Designing a minibinder against a Williamsia ESAT-6-like protein

A tryptophan on one of the target's helices lay in a strip of greasy side chains, with arginines along one edge and a second tryptophan in a nearby loop. That was our site, on an ESAT-6-like protein from Williamsia, and the binder was a miniprotein of 84 residues. The interfaces you'll hear about were generated by a model, and every effect on binding was predicted from them, not measured.

The target sequence, possibly one domain of the protein, was: MSELKVSTDEVSRASQSVRAAADSLDDRVRSLTERVDGLLNGGWKGQAADAFRKDWEQWLHGAKEVVGGLDSTSSLLASNASTYSDRESSNASSVGSSGSGLLNMDL

The binder started as: NKKKKKKKKLKKLIKKIRKEYDKQYAKKKKKGGGLSKNFMSKEDFAELLEILEDLVELTFEFDNEDPEEIAEHMLEPFLDQIKQ

Here is the predicted structure of the unmutated complex.
Amino acid sequence: MSELKVSTDEVSRASQSVRAAADSLDDRVRSLTERVDGLLNGGWKGQAADAFRKDWEQWLHGAKEVVGGLDSTSSLLASNASTYSDRESSNASSVGSSGSGLLNMDL
Amino acid sequence: NKKKKKKKKLKKLIKKIRKEYDKQYAKKKKKGGGLSKNFMSKEDFAELLEILEDLVELTFEFDNEDPEEIAEHMLEPFLDQIKQ
Repeated sequence: MSELKVSTDEVSRASQSVRAAADSLDDRVRSLTERVDGLLNGGWKGQAADAFRKDWEQWLHGAKEVVGGLDSTSSLLASNASTYSDRESSNASSVGSSGSGLLNMDL
Repeated sequence: NKKKKKKKKLKKLIKKIRKEYDKQYAKKKKKGGGLSKNFMSKEDFAELLEILEDLVELTFEFDNEDPEEIAEHMLEPFLDQIKQ
């Protein structure tokens, strides 16, 4: 009980910390995107503008992958904590019938 | 350390590009009193440089990127174009 509760609290705090990092990066990426779009849509044309747009789009794709990875990590951590909590409630009923340390993580 | 060295290189590149932009801006003003559609305005140029500084700061927070290399790659075609 206390060992599992401490692990659940640690997982939940890690999830919240990763969520905060993801949200902060996402906000800053969005803000930068608005400024870049303003520059590129504001009449800057030519080979240099085209090269910048290509590099910007590549950077933006990578930034979105980082934010998405943090979102996925946060969600996985939250799901593990929530699944354990849900499983503990429903498994109190099921595990009582099972009895011998069978750890079934399947549905 | 490596972060400090990288910021120093980027500062040198930005300084070089500002000098070249001012040179080309003055040159093009003399020739016709107007800038071509392909030549970036002073306001847009300042915004470009601010965008790249903010992009570098943000890239540092990814920890696994080389923000100076990215900024150099993005700036080189612009520098080449304004030198013409």

The helical tryptophan was the target's Trp59, and the one in the loop was Trp44. The binder's second helix laid Leu48, Ile51, Leu55, Leu58 and Phe62 along the strip, while its acidic residues paired with the target's Arg28 and Arg35. Its third helix covered the target's Ala48, Ala51, Phe52 and Asp55. At each step, a script mutated the best design so far, which I'll call the baseline.

Step 1. For E50R/L55F/L58M/F78R, the predicted call was much worse. The model could not place this binder with confidence, so there were no new contacts to read. The mutations put a positive charge where Glu50 had paired with the target's Arg35, and another where Phe78 had rested on the target's Trp44. They also reshaped two leucines beside the target's Trp59. Any of these could have hurt, and we kept the starting design.

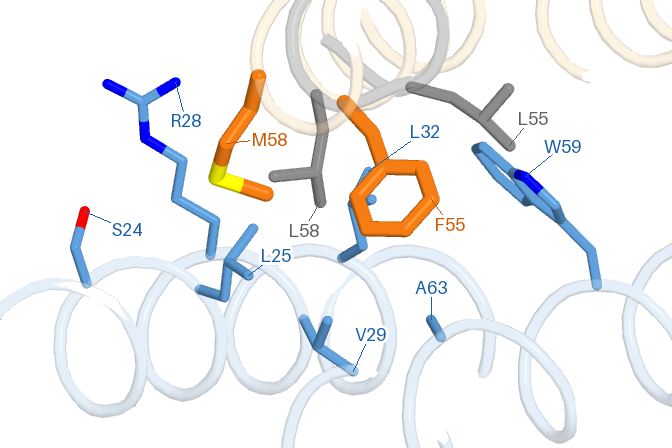
L55F and L58M near the target's Val29, Leu32 and Trp59, with old side chains in gray, new ones in orange and target residues in blue. Throughout, dashed lines are the polar contacts of just the one model drawn; the description keeps to bonds found in a majority of the models.

Step 2. The N38S/D54E/F62M mutant was classified as affinity-enhancing in the prediction. The longer acid at binder position 54 switched its salt bridge from the target's Arg35 to Arg28 and also lay against Leu32. Flexible Met62 covered the same target patch as the phenylalanine had: Leu25, Trp59, Ala63 and Val66. Ser38 made no lasting contact. Glutamate's reach was a plausible contributor, though not an isolated one, and all three mutations entered the baseline.

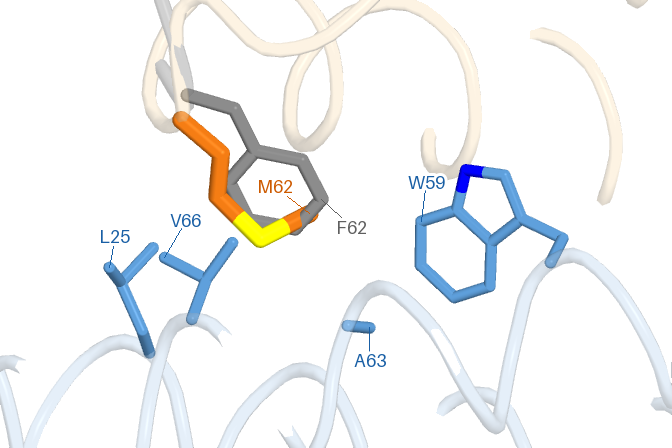
F62M beside the target's Leu25, Trp59, Ala63 and Val66.

Step 3. The E54N/L58F variant's affinity was estimated to be lower than the baseline's. Neutral Asn54 gave up the salt bridge to the target's Arg28 and only grazed Leu32 and Arg35. Phe58 still met the target's Arg28 and Trp59, but traded Val29 for Leu32. The lost charge, the bulkier ring or both may have been responsible, and neither mutation was kept.

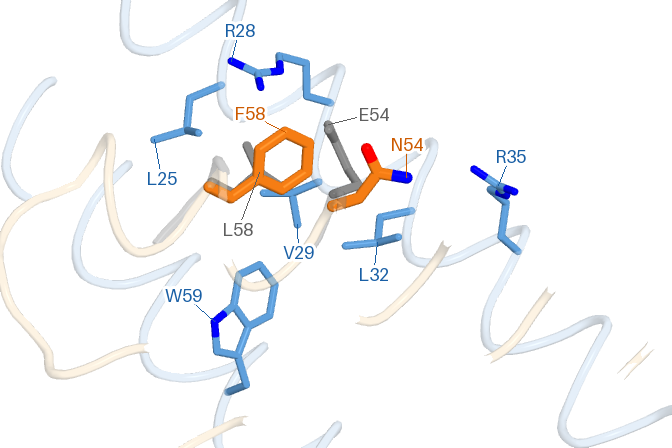
L58F and E54N among the target's Arg28, Val29, Leu32, Arg35 and Trp59.

Step 4. In L58F/T59I/N64S, the binder's predicted hold on the target was weaker. Phe58 added a contact with the target's Leu25, but Ile59, having no hydroxyl, replaced a hydrogen bond to the target's Trp59 with nonpolar contact. Ser64 lost a faint touch on the target's Gly62 and Val66, and the binder's Glu54 lost its salt bridge. Phe58 had now appeared in two losses, suggesting crowding without proving it. The baseline stood.

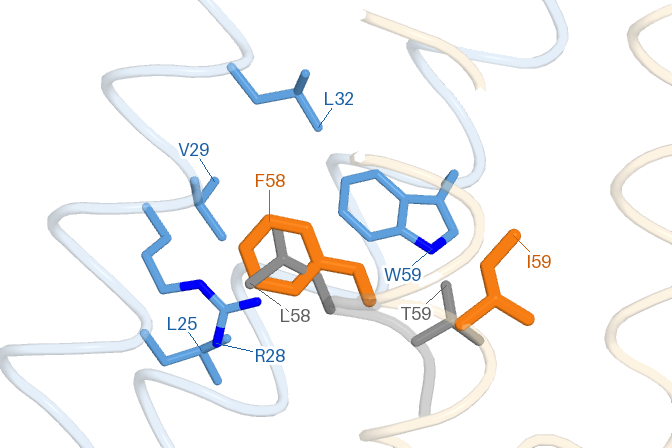
L58F and T59I with the target's Leu25, Arg28, Val29 and Trp59.

Step 5. We examined binding for E47D, and the computed result was parity with the baseline. The binder's Glu47 had lain along the target's Arg35 and formed a salt bridge, whereas the shorter aspartate hardly reached it. That pair seemed dispensable, perhaps because the binder's Glu50 also served this arginine. Glu47 stayed.

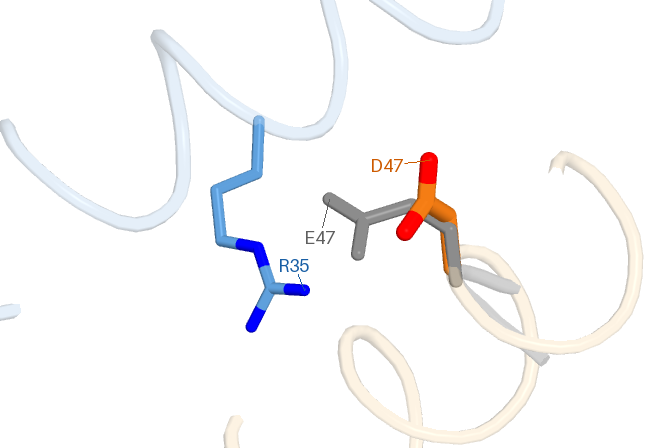
E47D next to the target's Arg35.

Step 6. We scored T59S, and the predicted verdict was a large gain. Both threonine and serine hydrogen-bonded to the target's Trp59, so the contacts did not explain it. Serine keeps the hydroxyl and drops a methyl group, which may have let the helix sit more comfortably against the ring. This mutation came alone, so it earned the credit, and it joined the baseline.

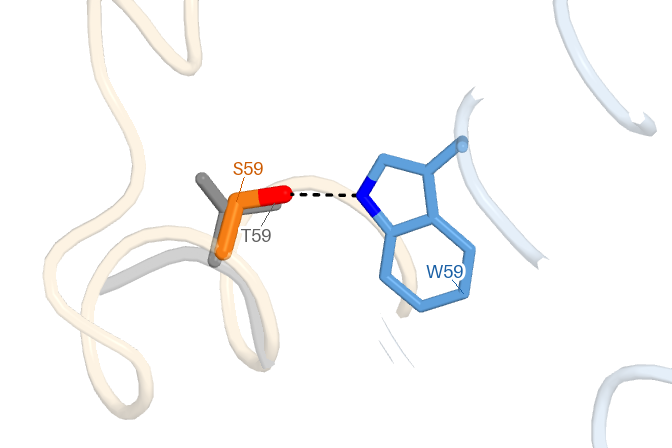
T59S beside the target's Trp59.

Step 7. For M62D, the predicted call was much worse. Methionine had covered the target's Leu25, Trp59, Ala63 and Val66, while aspartate held no stable contact at all. The target's Arg28 also changed partners, from the binder's Glu61 to Glu57. A short, charged side chain is costly to bury, and it probably left this greasy patch uncovered. We kept Met62.

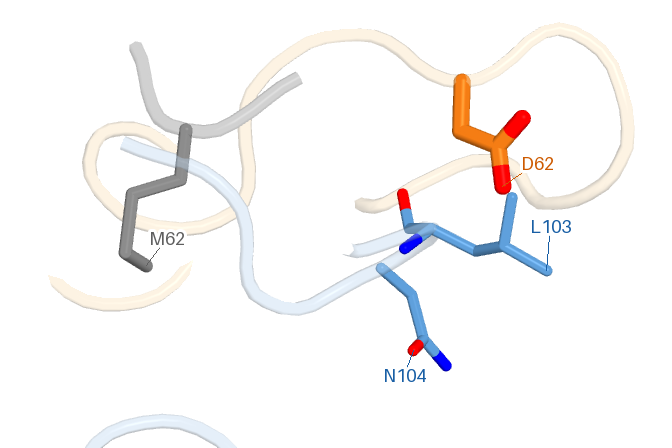
M62D, with the old binder laid onto the new pose and the target's Leu103 and Asn104 drawn.

Step 8. The L55M/E61N mutant was classified as strongly affinity-reducing in the model. Met55 retained the leucine's contacts with the target's Trp56 and Trp59 and added Leu32, so more contact did not guarantee a better design. Asn61 lost the salt bridge to the target's Arg28. The two effects could not be separated here, and both mutations were dropped.

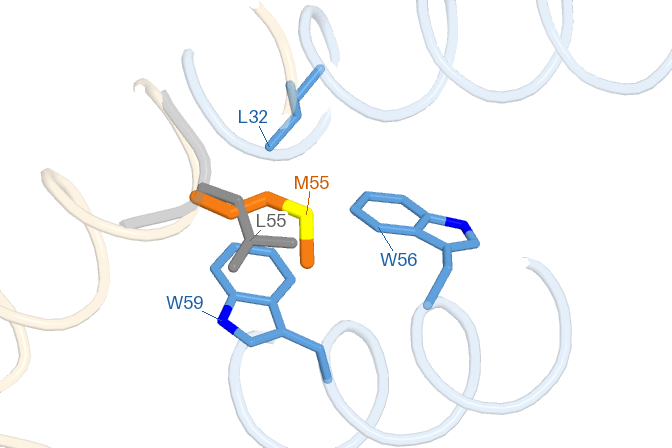
L55M among the target's Leu32, Trp56 and Trp59.

Step 9. The K37T/E57Y/M62V/D63L variant's affinity was estimated to be close to the baseline's. The pose shifted, and the smaller Val62 reached only the target's Leu25. But Leu63, replacing an aspartate that had made no lasting contact, took over the whole patch of Leu25, Trp59, Ala63 and Val66. Apparently a neighbor could supply the hydrophobic cover. Tyr57 leaned on the target's Arg28, the binder's Glu61 lost its salt bridge, and Thr37 stayed clear. Nothing was carried forward.

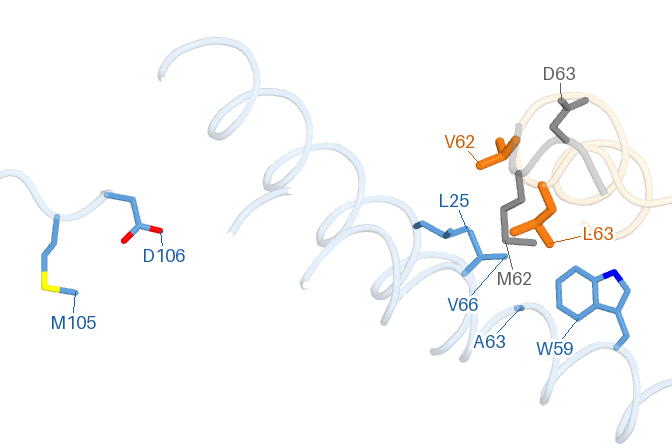
M62V and D63L with the target's Leu25, Trp59, Ala63 and Val66.

Step 10. In L55I/D63V, the binder's modelled hold was far weaker. Ile55 touched the target's Trp56 and Trp59 just as leucine had, and Val63, like the aspartate, made no lasting contact. On the binder's third helix, Met74 lost the target's Trp56 and Pro77 lost Ala48. Those small changes hardly explained so large a drop, and the baseline remained.

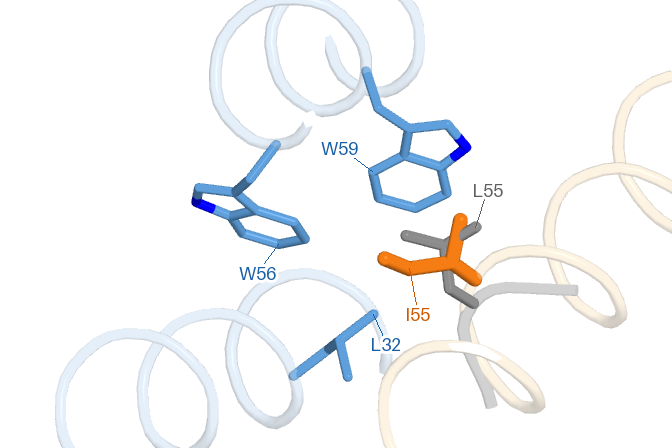
L55I beside the target's Leu32, Trp56 and Trp59.

Step 11. We examined binding for E47Q/L55F/M74W, and the computed result was a large loss relative to the baseline. Phe55 kept the target's Trp59 but lost Trp56. Trp74 kept the target's Phe52 but lost Asp55 and Trp56. Two larger rings may have been too much for an already aromatic surface. Gln47 gave up the salt bridge to the target's Arg35, though that had cost little in step 5. We kept none of them.

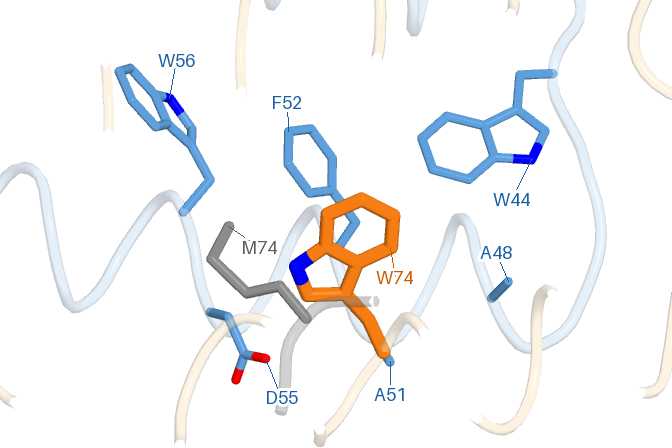
M74W near the target's Trp44, Phe52, Asp55 and Trp56.

Step 12. We scored K37A/M40P, and the predicted verdict was a gain. Both mutations were in the binder's loop. Ala37 brushed the target's Gly43, where lysine had made no stable contact, and Pro40 touched the target's Trp44 more lightly than methionine had. The contacts offered little explanation, though proline may have steadied the loop by restricting its backbone. The pair entered the baseline.

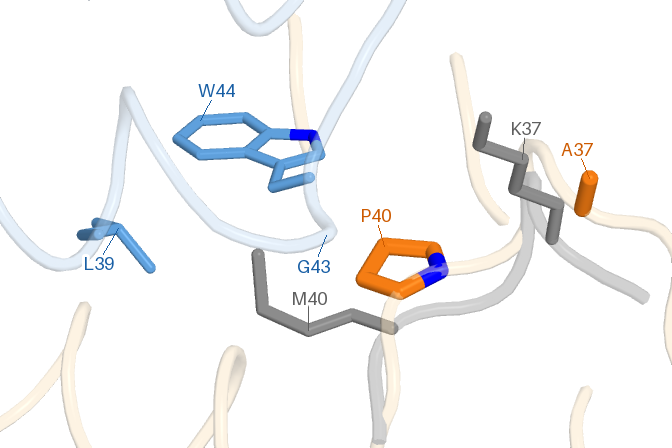
M40P and K37A near the target's Leu39, Gly43 and Trp44.

Step 13. For D44E/P77E, the predicted call was no real difference. The binder's Glu44 kept the aspartate's contact with the target's Leu39 and its hydrogen bond to the Trp44 backbone, and also lay against that tryptophan. Glu77 kept the target's Ala51, lost Ala48 and brought a like charge close to Asp55. A benefit and a penalty may have cancelled, and the baseline was unchanged.

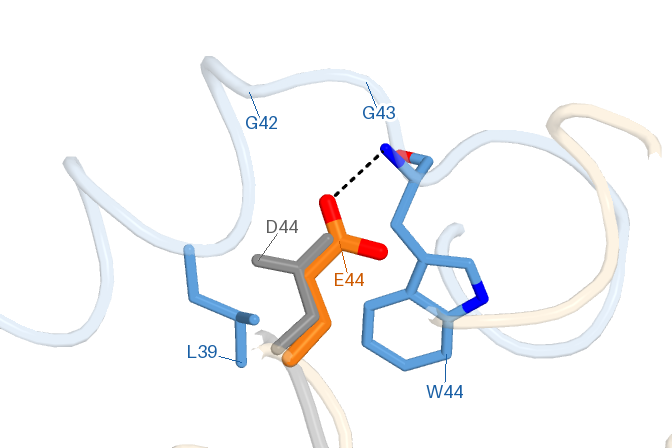
D44E beside the target's Leu39, Gly43 and Trp44.

Step 14. The K23I/L55I/P67L/P77S mutant was classified as affinity-enhancing by prediction. Leu67 reached the target's Trp59, Gly62 and Ala63, where proline had made no lasting contact. Ile55 added the target's Phe52 to Trp56 and Trp59, Ser77 only skimmed the target, and Ile23 stayed away. The binder's Ala37 and Ser38 also gained backbone hydrogen bonds to the target's loop at Trp44 and Lys45. Leu67's extra cover was an attractive explanation, but it was not tested alone. L55I had been part of the loss in step 10, so its effect apparently depended on its companions. All four were carried forward.

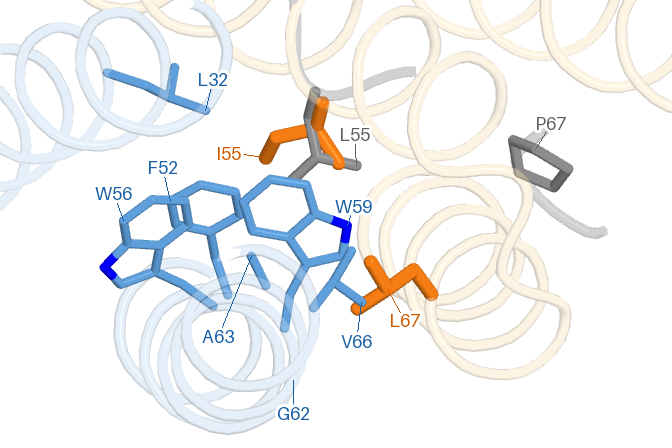
L55I and P67L among the target's Phe52, Trp56, Trp59, Gly62 and Ala63.

Step 15. The S38W variant's affinity was estimated to be about that of the baseline. The binder's new tryptophan kept the backbone hydrogen bond to the target's Trp44, lost the one to Lys45 and rested on Gly46. A large ring seemed to buy nothing overall at this loop, and Ser38 stayed.

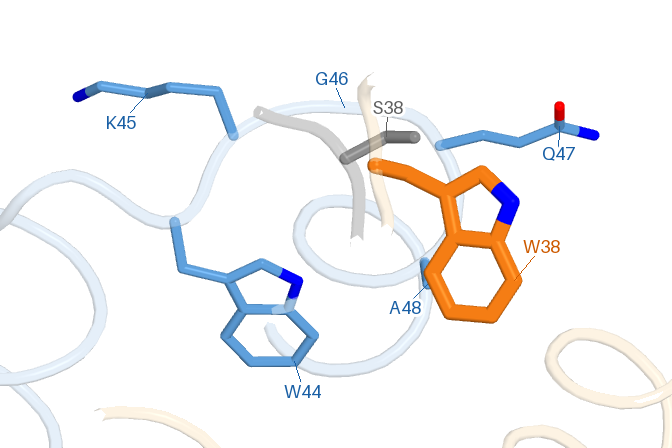
S38W along the target's Trp44, Lys45 and Gly46.

Step 16. In A37V/E61M, the binder's predicted hold was essentially unchanged. Val37 exchanged a backbone hydrogen bond to the target's Lys45 for nonpolar contact. Met61 gave up the salt bridge to the target's Arg28 but lay against that arginine and Leu25. A long side chain could apparently substitute for the charge, so the lost bridge alone was an unlikely explanation for step 8. Neither mutation was kept.

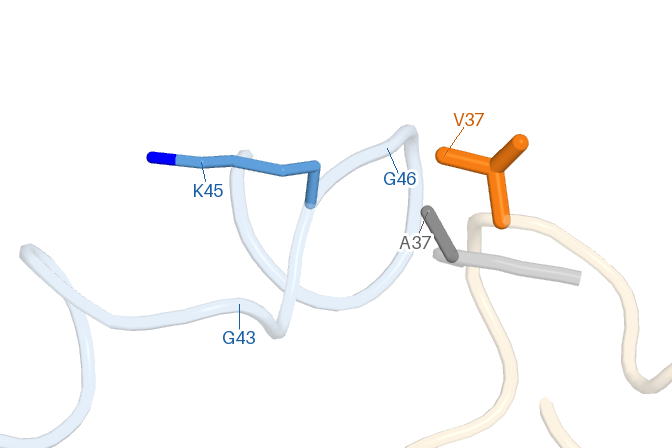
A37V next to the target's Gly43, Lys45 and Gly46.

Step 17. We examined binding for E50F/E54D/A71G, and the computed result was parity. Phe50 still lay on the target's Arg35 and Asp54 still touched Leu32, but both salt bridges, to Arg35 and Arg28, were gone. Gly71, like alanine, just brushed the target's Trp59. Exposed charge pairs compete with water, which may be why these mattered so little. We stayed with the baseline.

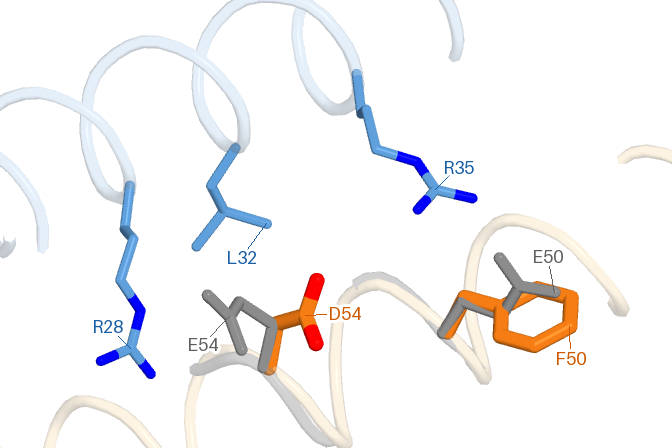
E54D and E50F with the target's Arg28, Leu32 and Arg35.

Step 18. We scored P40R/L48Q/Q81T, and the predicted verdict was neutral. Gln48 kept the target's Leu39 and Trp44 but lost Phe52, which the binder's Met74 picked up. Arg40 had only a light touch on the target's Trp44, and Thr81 largely withdrew from Gln47 and Ala48. The backbone hydrogen bonds from the binder's loop disappeared too. This end of the interface seemed forgiving, and the baseline held.

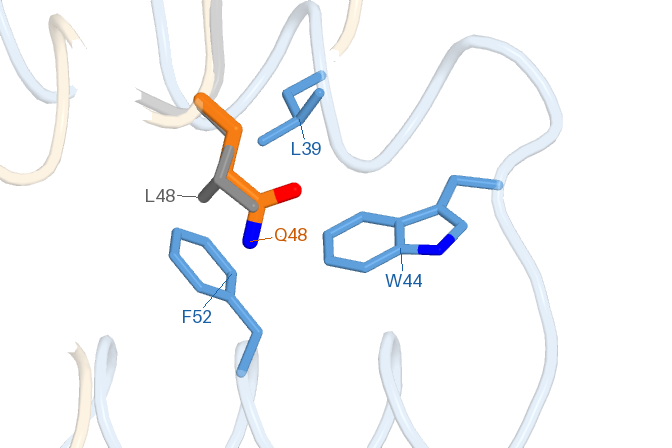
L48Q among the target's Leu39, Trp44 and Phe52.

The best design overall was the one from step 14, carrying K23I/K37A/N38S/M40P/D54E/L55I/T59S/F62M/P67L/P77S. It was predicted to bind far better than the start, with a confidently modelled interface.

Its sequence was: NKKKKKKKKLKKLIKKIRKEYDIQYAKKKKKGGGLSASFPSKEDFAELLEILEEIVELSFEMDNEDLEEIAEHMLESFLDQIKQ

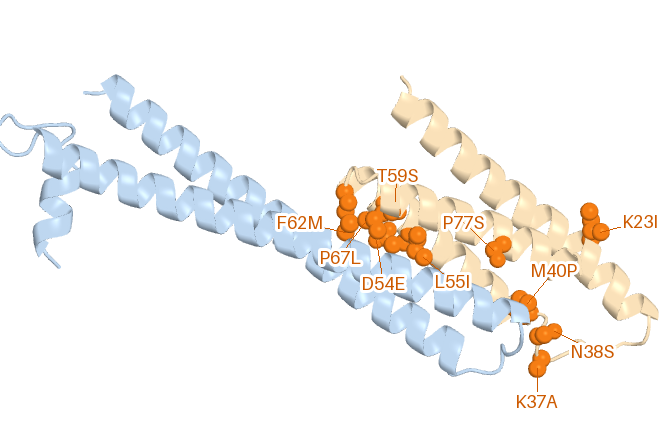
The whole final complex, with the target in pale blue, the binder in pale orange and side chains that differ from the start as orange spheres.

So what did this target want? The predictions favored a close, mostly nonpolar fit around its Trp59. The clearest gain came from a small hydroxyl side chain, serine, at binder position 59, hydrogen-bonded to that ring. They also favored hydrophobic cover for the target's Leu25, Ala63 and Val66, supplied by the binder's Met62 or, in a shifted pose, by a leucine at 63. The binder's Ile51, Ile55, Leu58, Leu67, Ile70 and Met74 completed this core with nonaromatic, greasy side chains, although Ile51 and Ile70 were never varied.

Around that core, the predictions were more permissive. The best design kept glutamates at 47, 50, 54 and 61 facing the target's Arg28 and Arg35, yet each of those salt bridges was lost in some variant at little predicted cost. At the target's Trp44 loop, it used Ala37, Ser38, Pro40, Leu48 and Phe78, and substitutions at the first four were tolerated.

Above all, the predictions argued against aspartate at binder position 62. More tentatively, since these mutations always came with others, they disfavored larger aromatic rings at 55, 58 and 74, methionine at 55, loss of the hydroxyl at 59, and arginine at 50 or 78.